Side-chain substitutions in a nanobody against an Enterococcus MazG domain protein

The site on the Enterococcus MazG nucleotide pyrophosphohydrolase domain-containing protein posed a mixed chemical problem. Its largely helical surface set leucines, a tyrosine and glycines among acidic residues, so a binder had to cover nonpolar patches while accommodating the carboxylates beside them. All structures and outcomes reported here were predicted computationally, and none was measured.

Target sequence: MYQKMSELPQLDTRAVQKAVYQNKVAHHFNVTDVDLEFLLLYGEVGEAVEAYHKKSREELAAELADVAIYLLGMAEILEIDLGAAVNKKMAYNRIRKDHEN

Starting nanobody: QVQLVESGGGLVQAGGSLRLSCAASGSISDIKLRGWYRQAPGKERELVAAIFSRNGLTYYADSVKGRFTISRDNAKNTVYLQMNSLKPEDTAVYYCAAYLRRTQKLYWGQGTQVTVSS

The predicted pose of the binder on its target:
């Protein structure tokens, strides 16, 4: 018995993307310099690695949440539906064939 | 609430080297990252290199990888940009920047001119 492709769980990030973006606007944070947002995301990944090695499970979860929030905020700035992109990628990864190169 | 002062710019022949310095004062403990940006005539300001205060993680733009090195001296609250194998395309005003945790904004120095002649 195999799982149908149409039964994969679906992620909807639209409301959270908007909330992250609206918070940035309300606090007059950066919403235009995308290169800076990527740099900050890169830094948060470094914090998550440190948390994995040296901190509690709860602190690691908080750092991973920060990574996700940066991604969600960037997606909204760039007008990308990240949830839809993840859903599409997961469906593709389920059925792809590696022998074709 | 942070002040940044660049130095070390100048005129150099292609293939040469320069070392830029950026001394910080004020709210030093609030700095999350420090970096160097540059702006050539008619172009937008672009990120060149950065270093994160807490873990020392570094970032370099592809155009400068292997030629430029960012480093820090925490005792002097100073970051450096060592620029080797300079090219005419590196000619720009170089700005020191700091990102503060509390305000979540970049703060800028006044800039220092780097001119690379062929």
């Amino acid at each position: 018995m195999y799982q149908k492709m149409s039964e994969l769980p679906q992620l909807d990030t639209r409301a959270v993307q908007k909330a992250v973006y609206q918070n940035k606007v309300a606090h007059h944070f950066n919403v235009t310099d995308v290169d800076l947002e990527f740099l900050l995301l890169y830094g948060e990944v470094g914090e998550a690695v440190e948390a994995y090695h040296k901190k509690s499970r709860e602190e690691l979860a908080a750092e991973l949440a920060d990574v996700a929030i940066y991604l969600l905020g960037m997606a909204e700035i760039l007008e990308i539906d990240l949830g839809a992109a993840v859903n599409k990628k997961m469906a593709y990864n389920r059925i792809r064939k590696d022998h074709e190169n | 609430q942070v002040q940044l002062v660049e130095s070390g710019g100048g005129l150099v022949q292609a293939g040469g080297s320069l070392r830029l310095s950026c001394a910080a004062s004020g709210s030093i403990s609030d700095i999350k990252l420090r970096g160097w940006y540059r702006q050539a005539p008619g172009k937008e300001r672009e990120l060149v290199a950065a270093i994160f205060s807490r873990n020392g993680l570094t970032y370099y733009a592809d155009s400068v990888k292997g030629r430029f090195t960012i480093s820090r001296d925490n005792a002097k609250n100073t970051v450096y940009l060592q620029m080797n194998s300079l090219k005419p395309e590196d000619t720009a005003v170089y700005y020191c920047a700091a990102y503060l945790r509390r305000t979540q904004k970049l703060y800028w120095g006044q800039g220092t001119q780097v001119t690379v002649s062929s």

Residues were numbered sequentially along each chain, not by an antibody scheme, and all substitutions were in the binder. Each trial was compared with the baseline, the best design up to that point.

Trial 1 changed F to M at position 52 in CDR2, where the ring had covered target L39, Y42 and G43. The result was a predicted loss. M52 kept only G43, and binder A50 left target L39, although binder K32 reached target L40. In this setting, the flexible chain apparently covered the patch less well than the ring.

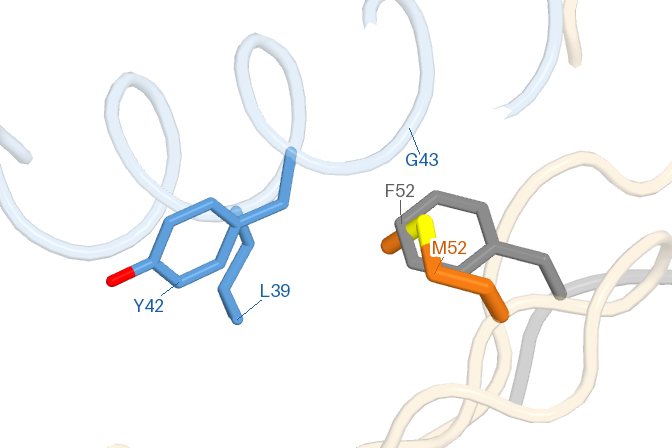
F to M at position 52 near target L39, Y42 and G43, with the old side chain gray, the new one orange and target residues blue. These views use one predicted model apiece and draw its polar contacts as dashes; the text counts only contacts that most of the models share.

Trial 2 combined T to S at position 58, Y to L at position 59 and Q to Y at position 104. T58 had made a backbone hydrogen bond to target Y42, while Y59 lay against target L39 and Q104 against target F29. The variant was expected to be a weaker binder. L59 touched L39 and Y42, and Y104 kept F29, but S58 only grazed Y42. The missing hydrogen bond was a possible cause.

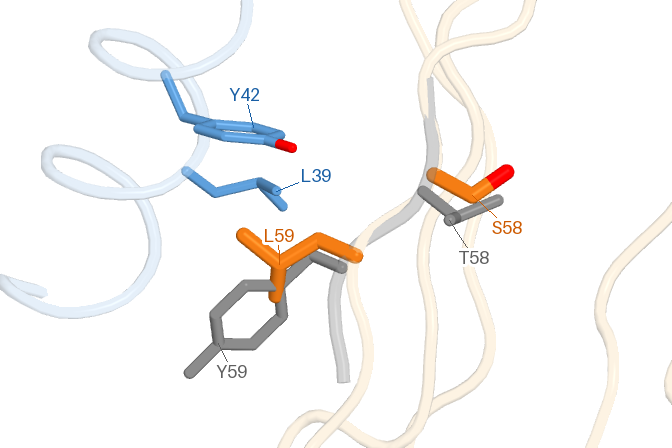
Y to L at position 59 and T to S at position 58, with target L39 and Y42.

Trial 3 introduced N to R at position 55, L to F at position 57 and Y to K at position 99. N55 had brushed target G46 and E47, L57 had rested on target Y42, and Y99, in CDR3, on target L40. A large predicted loss followed. No reliable binding arrangement emerged, so the cause was uncertain, though lysine's charge would plausibly suit a leucine surface poorly.

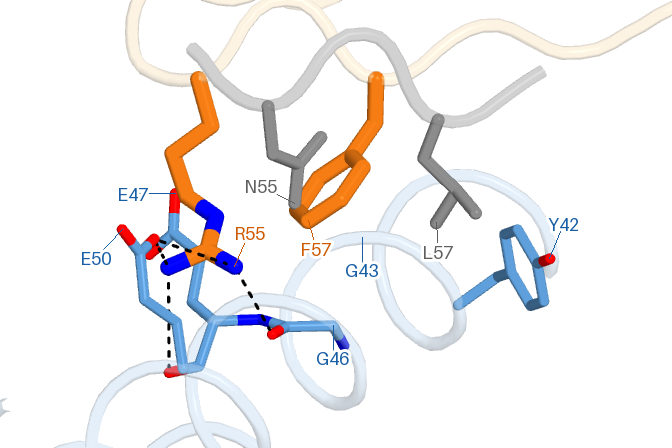
N to R at position 55 and L to F at position 57, with target Y42, G43, G46, E47 and E50.

Trial 4 changed L to F at position 33 in CDR1, A to V at position 50 and Y to K at position 99. The first two residues had contacted target L39, and the third target L40. This design was expected to bind more weakly and could not be placed with confidence. Crowding around L39 and the added charge were both possible explanations.

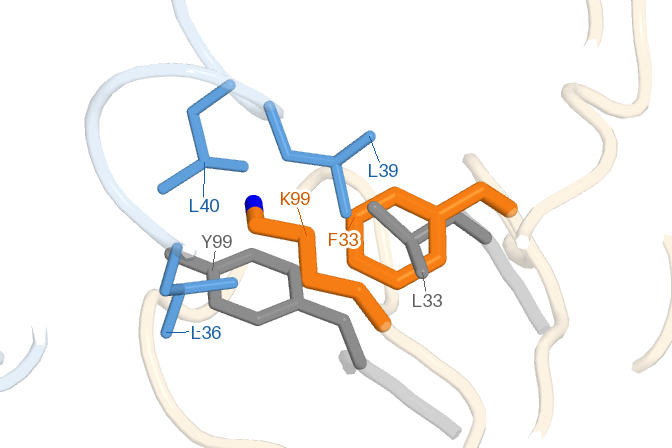
L to F at position 33 and Y to K at position 99, with target L36, L39 and L40.

Trial 5 made the substitutions N to T at position 55, Y to I at position 99 and L to V at position 106. N55 had lightly touched target G46 and E47, while Y99 and L106 covered target L40 and L36, respectively. Together they gave a predicted loss. T55 settled against E47, but I99 merely skimmed L36 and V106 made no lasting contact. The shorter CDR3 side chains probably fell short of the leucines.

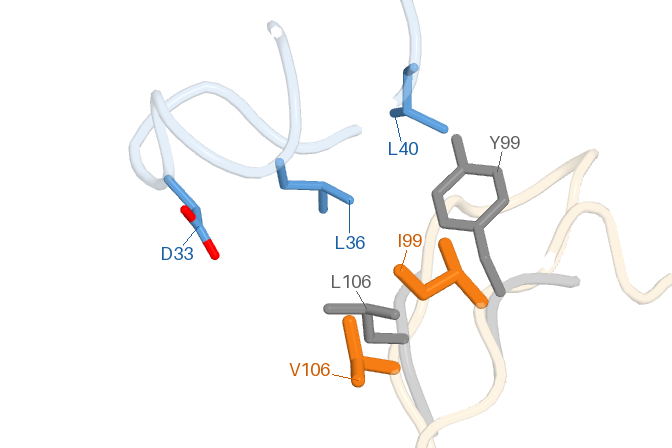
Y to I at position 99 and L to V at position 106, with target D33, L36 and L40.

Trial 6 paired R to Y at position 54 with Q to Y at position 104. R54 had formed salt bridges with target E47 and E50, despite lying near the like charge of target K55, and Q104 had touched target F29. A weaker binder was predicted. Y54 lay against G46 and E50, Y104 kept F29, and binder A50 lost target L39. Neutral packing may not have repaid the lost salt bridges.

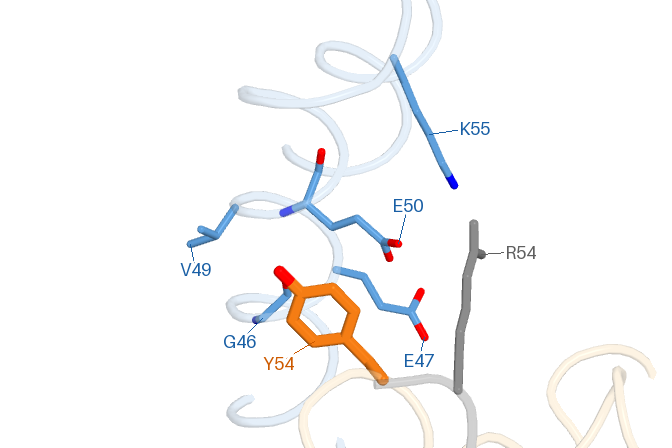
R to Y at position 54, with target G46, E47, E50 and K55.

Trial 7 changed Y to W at position 59 and L to Y at position 106, residues that had rested on target L39 and L36, respectively. Predicted binding was essentially unchanged, and the baseline stayed. Both contacts survived, and W59 also reached target Y42. The positions seemed to accommodate larger rings without net benefit.

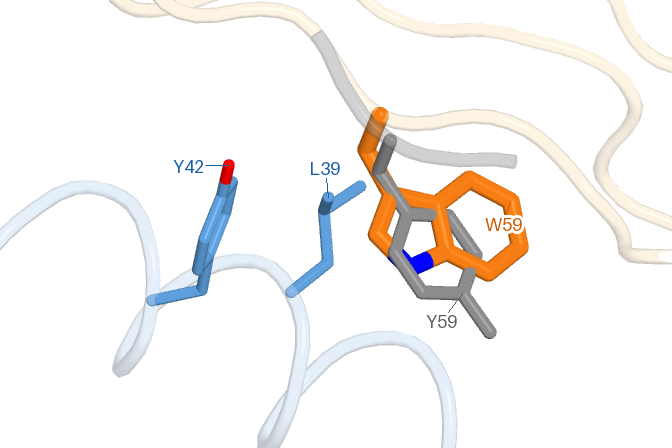
Y to W at position 59, with target L39 and Y42.

Trial 8 combined K to R at position 32 with A to Q at position 50. K32 had formed a salt bridge with target E44, and A50 had sat against target L39. The variant was expected to be a much weaker binder. It had no dependable modelled placement. Arginine preserved the charge, so its different shape or the larger, polar glutamine beside L39 might have been responsible.

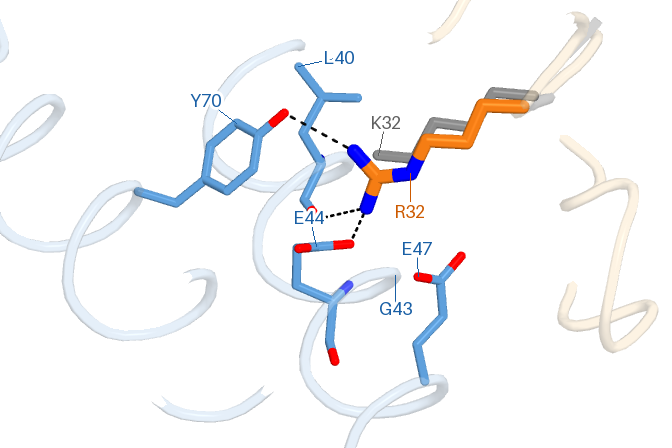
K to R at position 32, with target L40, G43, E44, E47 and Y70.

Trial 9 changed T to V at position 58, whose backbone had hydrogen-bonded to target Y42. The prediction was about level with the baseline, which was retained. V58 made the same bond, consistent with a main-chain interaction that did not need the threonine hydroxyl.

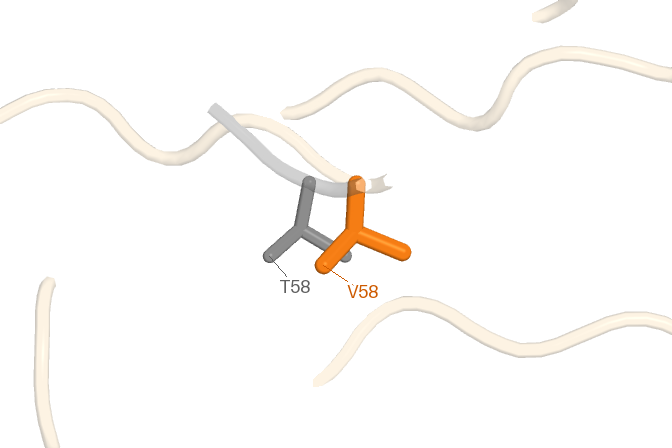
T to V at position 58, with no target residue close enough to be drawn.

Trial 10 introduced F to L at position 52 and Y to K at position 59. Both rings had touched target L39, and F52 also target Y42 and G43. The pair produced a predicted loss. L52 kept only L39, while K59 lay against target D35 and L39. Binder K32 gained target L40, but binder L47 and A50 both left L39. Thinner coverage of the nonpolar patch was a likely cause.

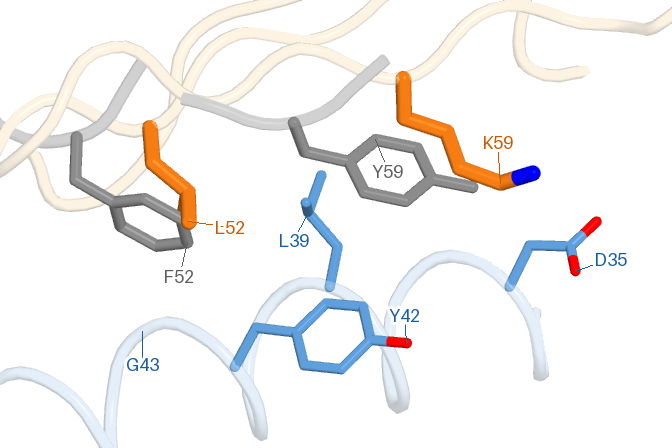
F to L at position 52 and Y to K at position 59, with target D35, L39, Y42 and G43.

Trial 11 changed N to H at position 55, Y to I at position 59 and Y to L at position 99. The asparagine had grazed target G46 and E47, and the tyrosines had covered target L39 and L40. Weaker binding was expected. The modelled complex was too uncertain to supply contacts that could explain it.

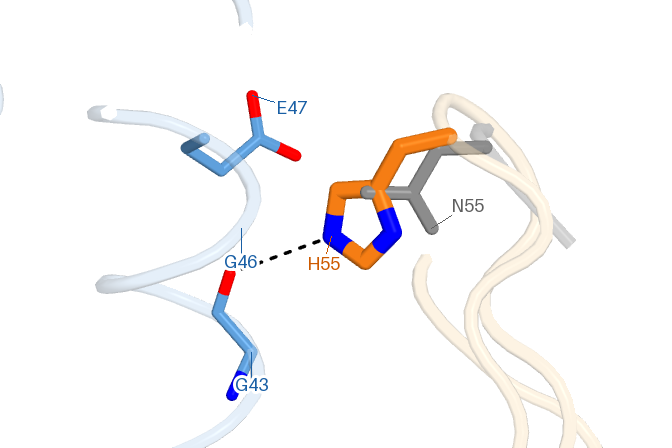
N to H at position 55, with target G43, G46 and E47.

Trial 12 changed only Y to H at position 99, where the tyrosine had lain on target L40. This was a predicted loss. H99 nevertheless touched both target L36 and L40, and binder K32 gained contact with L40 and a hydrogen bond to target Y70. The added contacts did not explain the result, but a smaller, more polar ring may have suited the leucines less well.

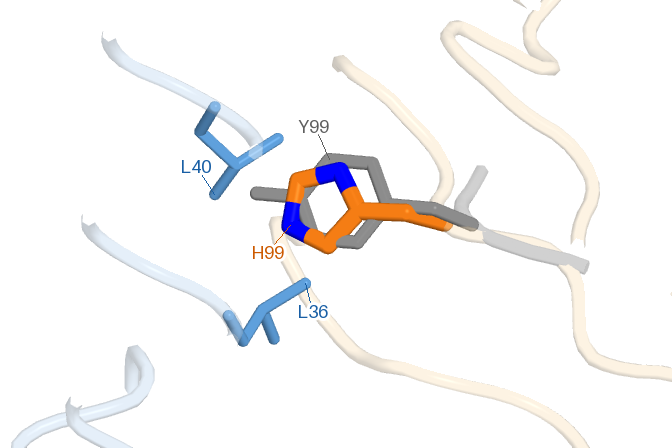
Y to H at position 99, with target L36 and L40.

Trial 13 combined R to Y at position 54, T to L at position 58 and Y to S at position 99. The original residues had supplied salt bridges to target E47 and E50, a backbone bond to target Y42 and packing against target L40. The predicted loss was large, and no trustworthy complex was obtained. Removing a charge and a nonpolar contact together may have been too disruptive.

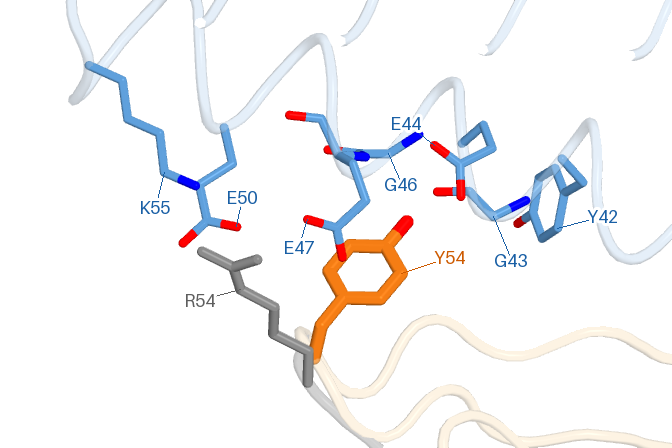
R to Y at position 54, with the variant laid onto the earlier design's pose near target G46, E47, E50 and K55.

Trial 14 made the substitutions N to D at position 55, Y to F at position 99 and Q to R at position 104. N55 had brushed target G46 and E47, Y99 had covered target L40, and Q104 had touched target F29. The variant was expected to be a stronger binder and became the baseline. D55 hydrogen-bonded to target Y42, F99 kept L40, and R104 was joined on F29 by binder K105. Binder R54 moved against G46 and lost its E47 salt bridge, while binder L47 and A50 left target L39. The new hydrogen bond and the less polar ring were plausible contributors, but neither was isolated.

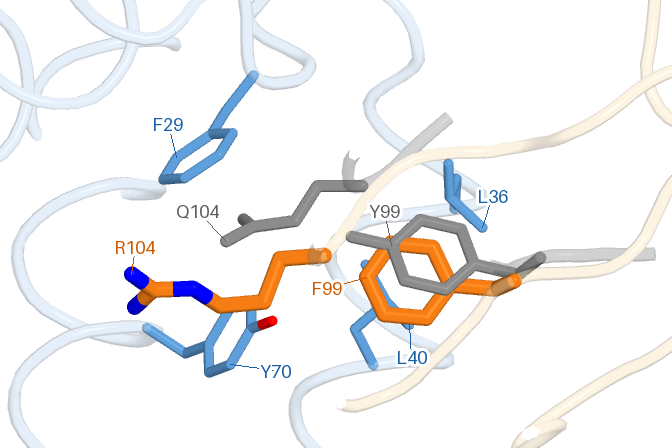
Y to F at position 99 and Q to R at position 104, with target F29, L36, L40 and Y70.

Trial 15 changed R to L at position 54, which now rested on target G46. A predicted loss resulted. L54 kept that contact, so packing offered no explanation. Positive charge near the target's glutamates may have helped even without a steady salt bridge.

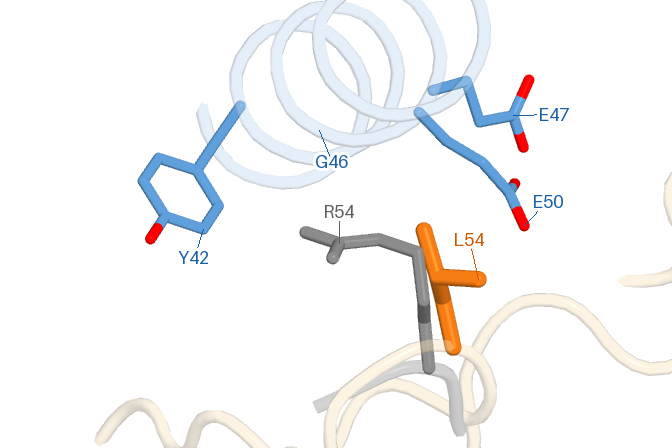
R to L at position 54, with target Y42, G46, E47 and E50.

Trial 16 changed F to M at position 99, where the ring had covered target L40. The design was expected to be a far weaker binder. M99 still touched L40, and binder R54 gained contact with target E47 and a salt bridge to target E50, but binder F52 lost target Y42. The flat, rigid ring may have helped seat the wider interface.

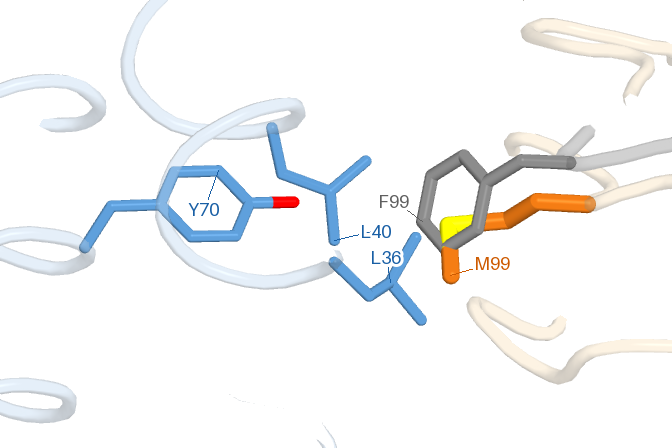
F to M at position 99, with target L36, L40 and Y70.

Trial 17 combined F to W at position 99, T to N at position 103 and L to Q at position 106. F99 and L106 had covered target L40 and L36, and T103 had grazed target F29. The outcome was a predicted loss. W99 spanned both leucines, but Q106 scarcely reached L36 and N103 had no stable contact. Binder R54 regained salt bridges to target E47 and E50, and binder Y59 hydrogen-bonded to target D35, while binder L33 left target L39 and binder K105 left F29. The polar additions apparently did not offset the disturbed packing.

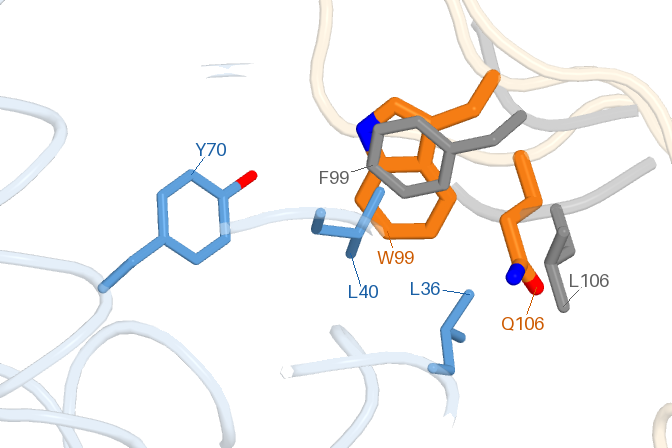
F to W at position 99 and L to Q at position 106, with target L36, L40 and Y70.

Trial 18 changed L to A at position 57, which had leaned on target Y42. This gave a predicted gain and was carried forward. A57 still touched Y42, and framework L47 of the binder gained contact with target D35. A methyl group evidently sufficed, and removing bulk may have let the surfaces fit more closely.

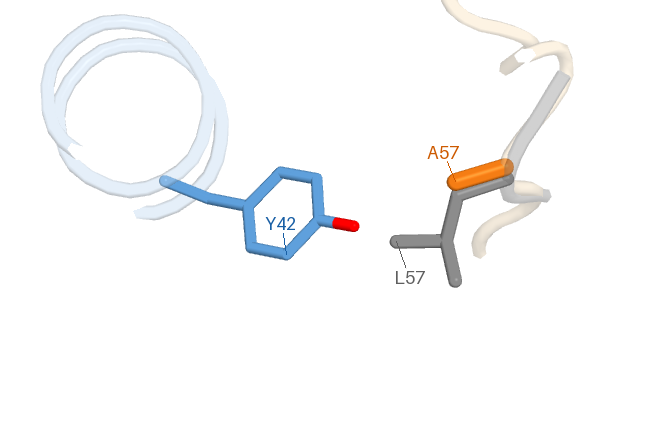
L to A at position 57, with target Y42.

Trial 19 paired F to M at position 52 with R to S at position 102. F52 had contacted target L39 and Y42, whereas R102 had no steady partner. A stronger binder was predicted, and both substitutions were kept. M52 held L39 and Y42, unlike in trial 1, and S102 remained without a steady contact. Binder D55 added packing against Y42, while binder K32 left target G43. The altered neighbors at positions 55 and 57 may have made methionine a better fit, but its effect could not be separated from that of S102.

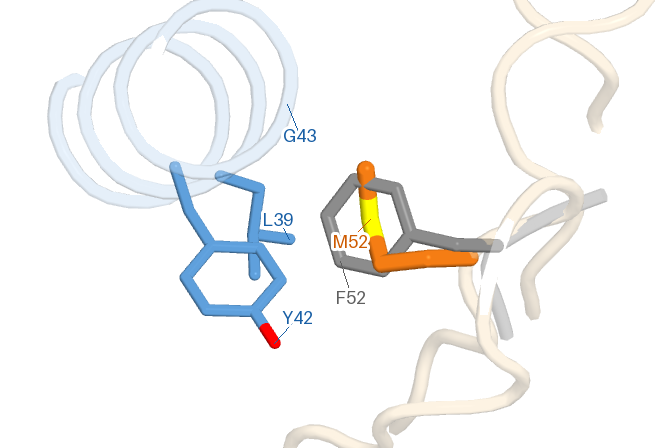
F to M at position 52, with target L39, Y42 and G43.

The design from trial 19 was the best overall, carrying M52, D55, A57, F99, S102 and R104. It was expected to be a much stronger binder than the starting nanobody, with moderate confidence in the modelled interface.

Final nanobody: QVQLVESGGGLVQAGGSLRLSCAASGSISDIKLRGWYRQAPGKERELVAAIMSRDGATYYADSVKGRFTISRDNAKNTVYLQMNSLKPEDTAVYYCAAFLRSTRKLYWGQGTQVTVSS

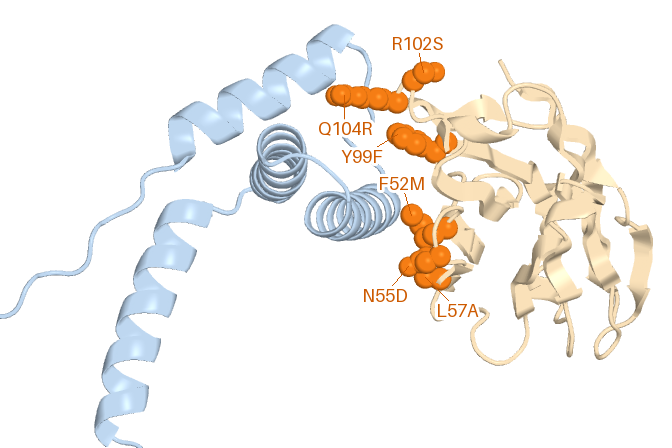
The whole final complex, with the target pale blue, the binder pale orange and side chains that differ from the start as orange spheres.

Overall, the predictions favored nonpolar coverage of the target's leucines. Binder L33, M52 and Y59 covered target L39, binder L33 and L106 covered target L36, and binder F99 covered target L40. Position 99 did best with phenylalanine: methionine alone gave a large predicted loss, and histidine fared worse than tyrosine. Around target Y42, the favored arrangement was a hydrogen-bond acceptor at position 55, a small side chain at 57 and a nonpolar one at 52 whose fit seemed to depend on its surroundings.

Around this core, the predictions favored basic and polar side chains. Binder K32 formed salt bridges with target E44 and E47, binder R101 paired with E47, and binder R54 lay on target G46. Binder Y37 and Y59 hydrogen-bonded to target D33 and D35, while binder R104 and K105 rested on target F29 and H28. The predictions argued against an uncharged residue at position 54 and a polar or flexible one at 99. Less certainly, because these came only in combinations, they disfavored added bulk at 50 and a short or strongly polar side chain at 106.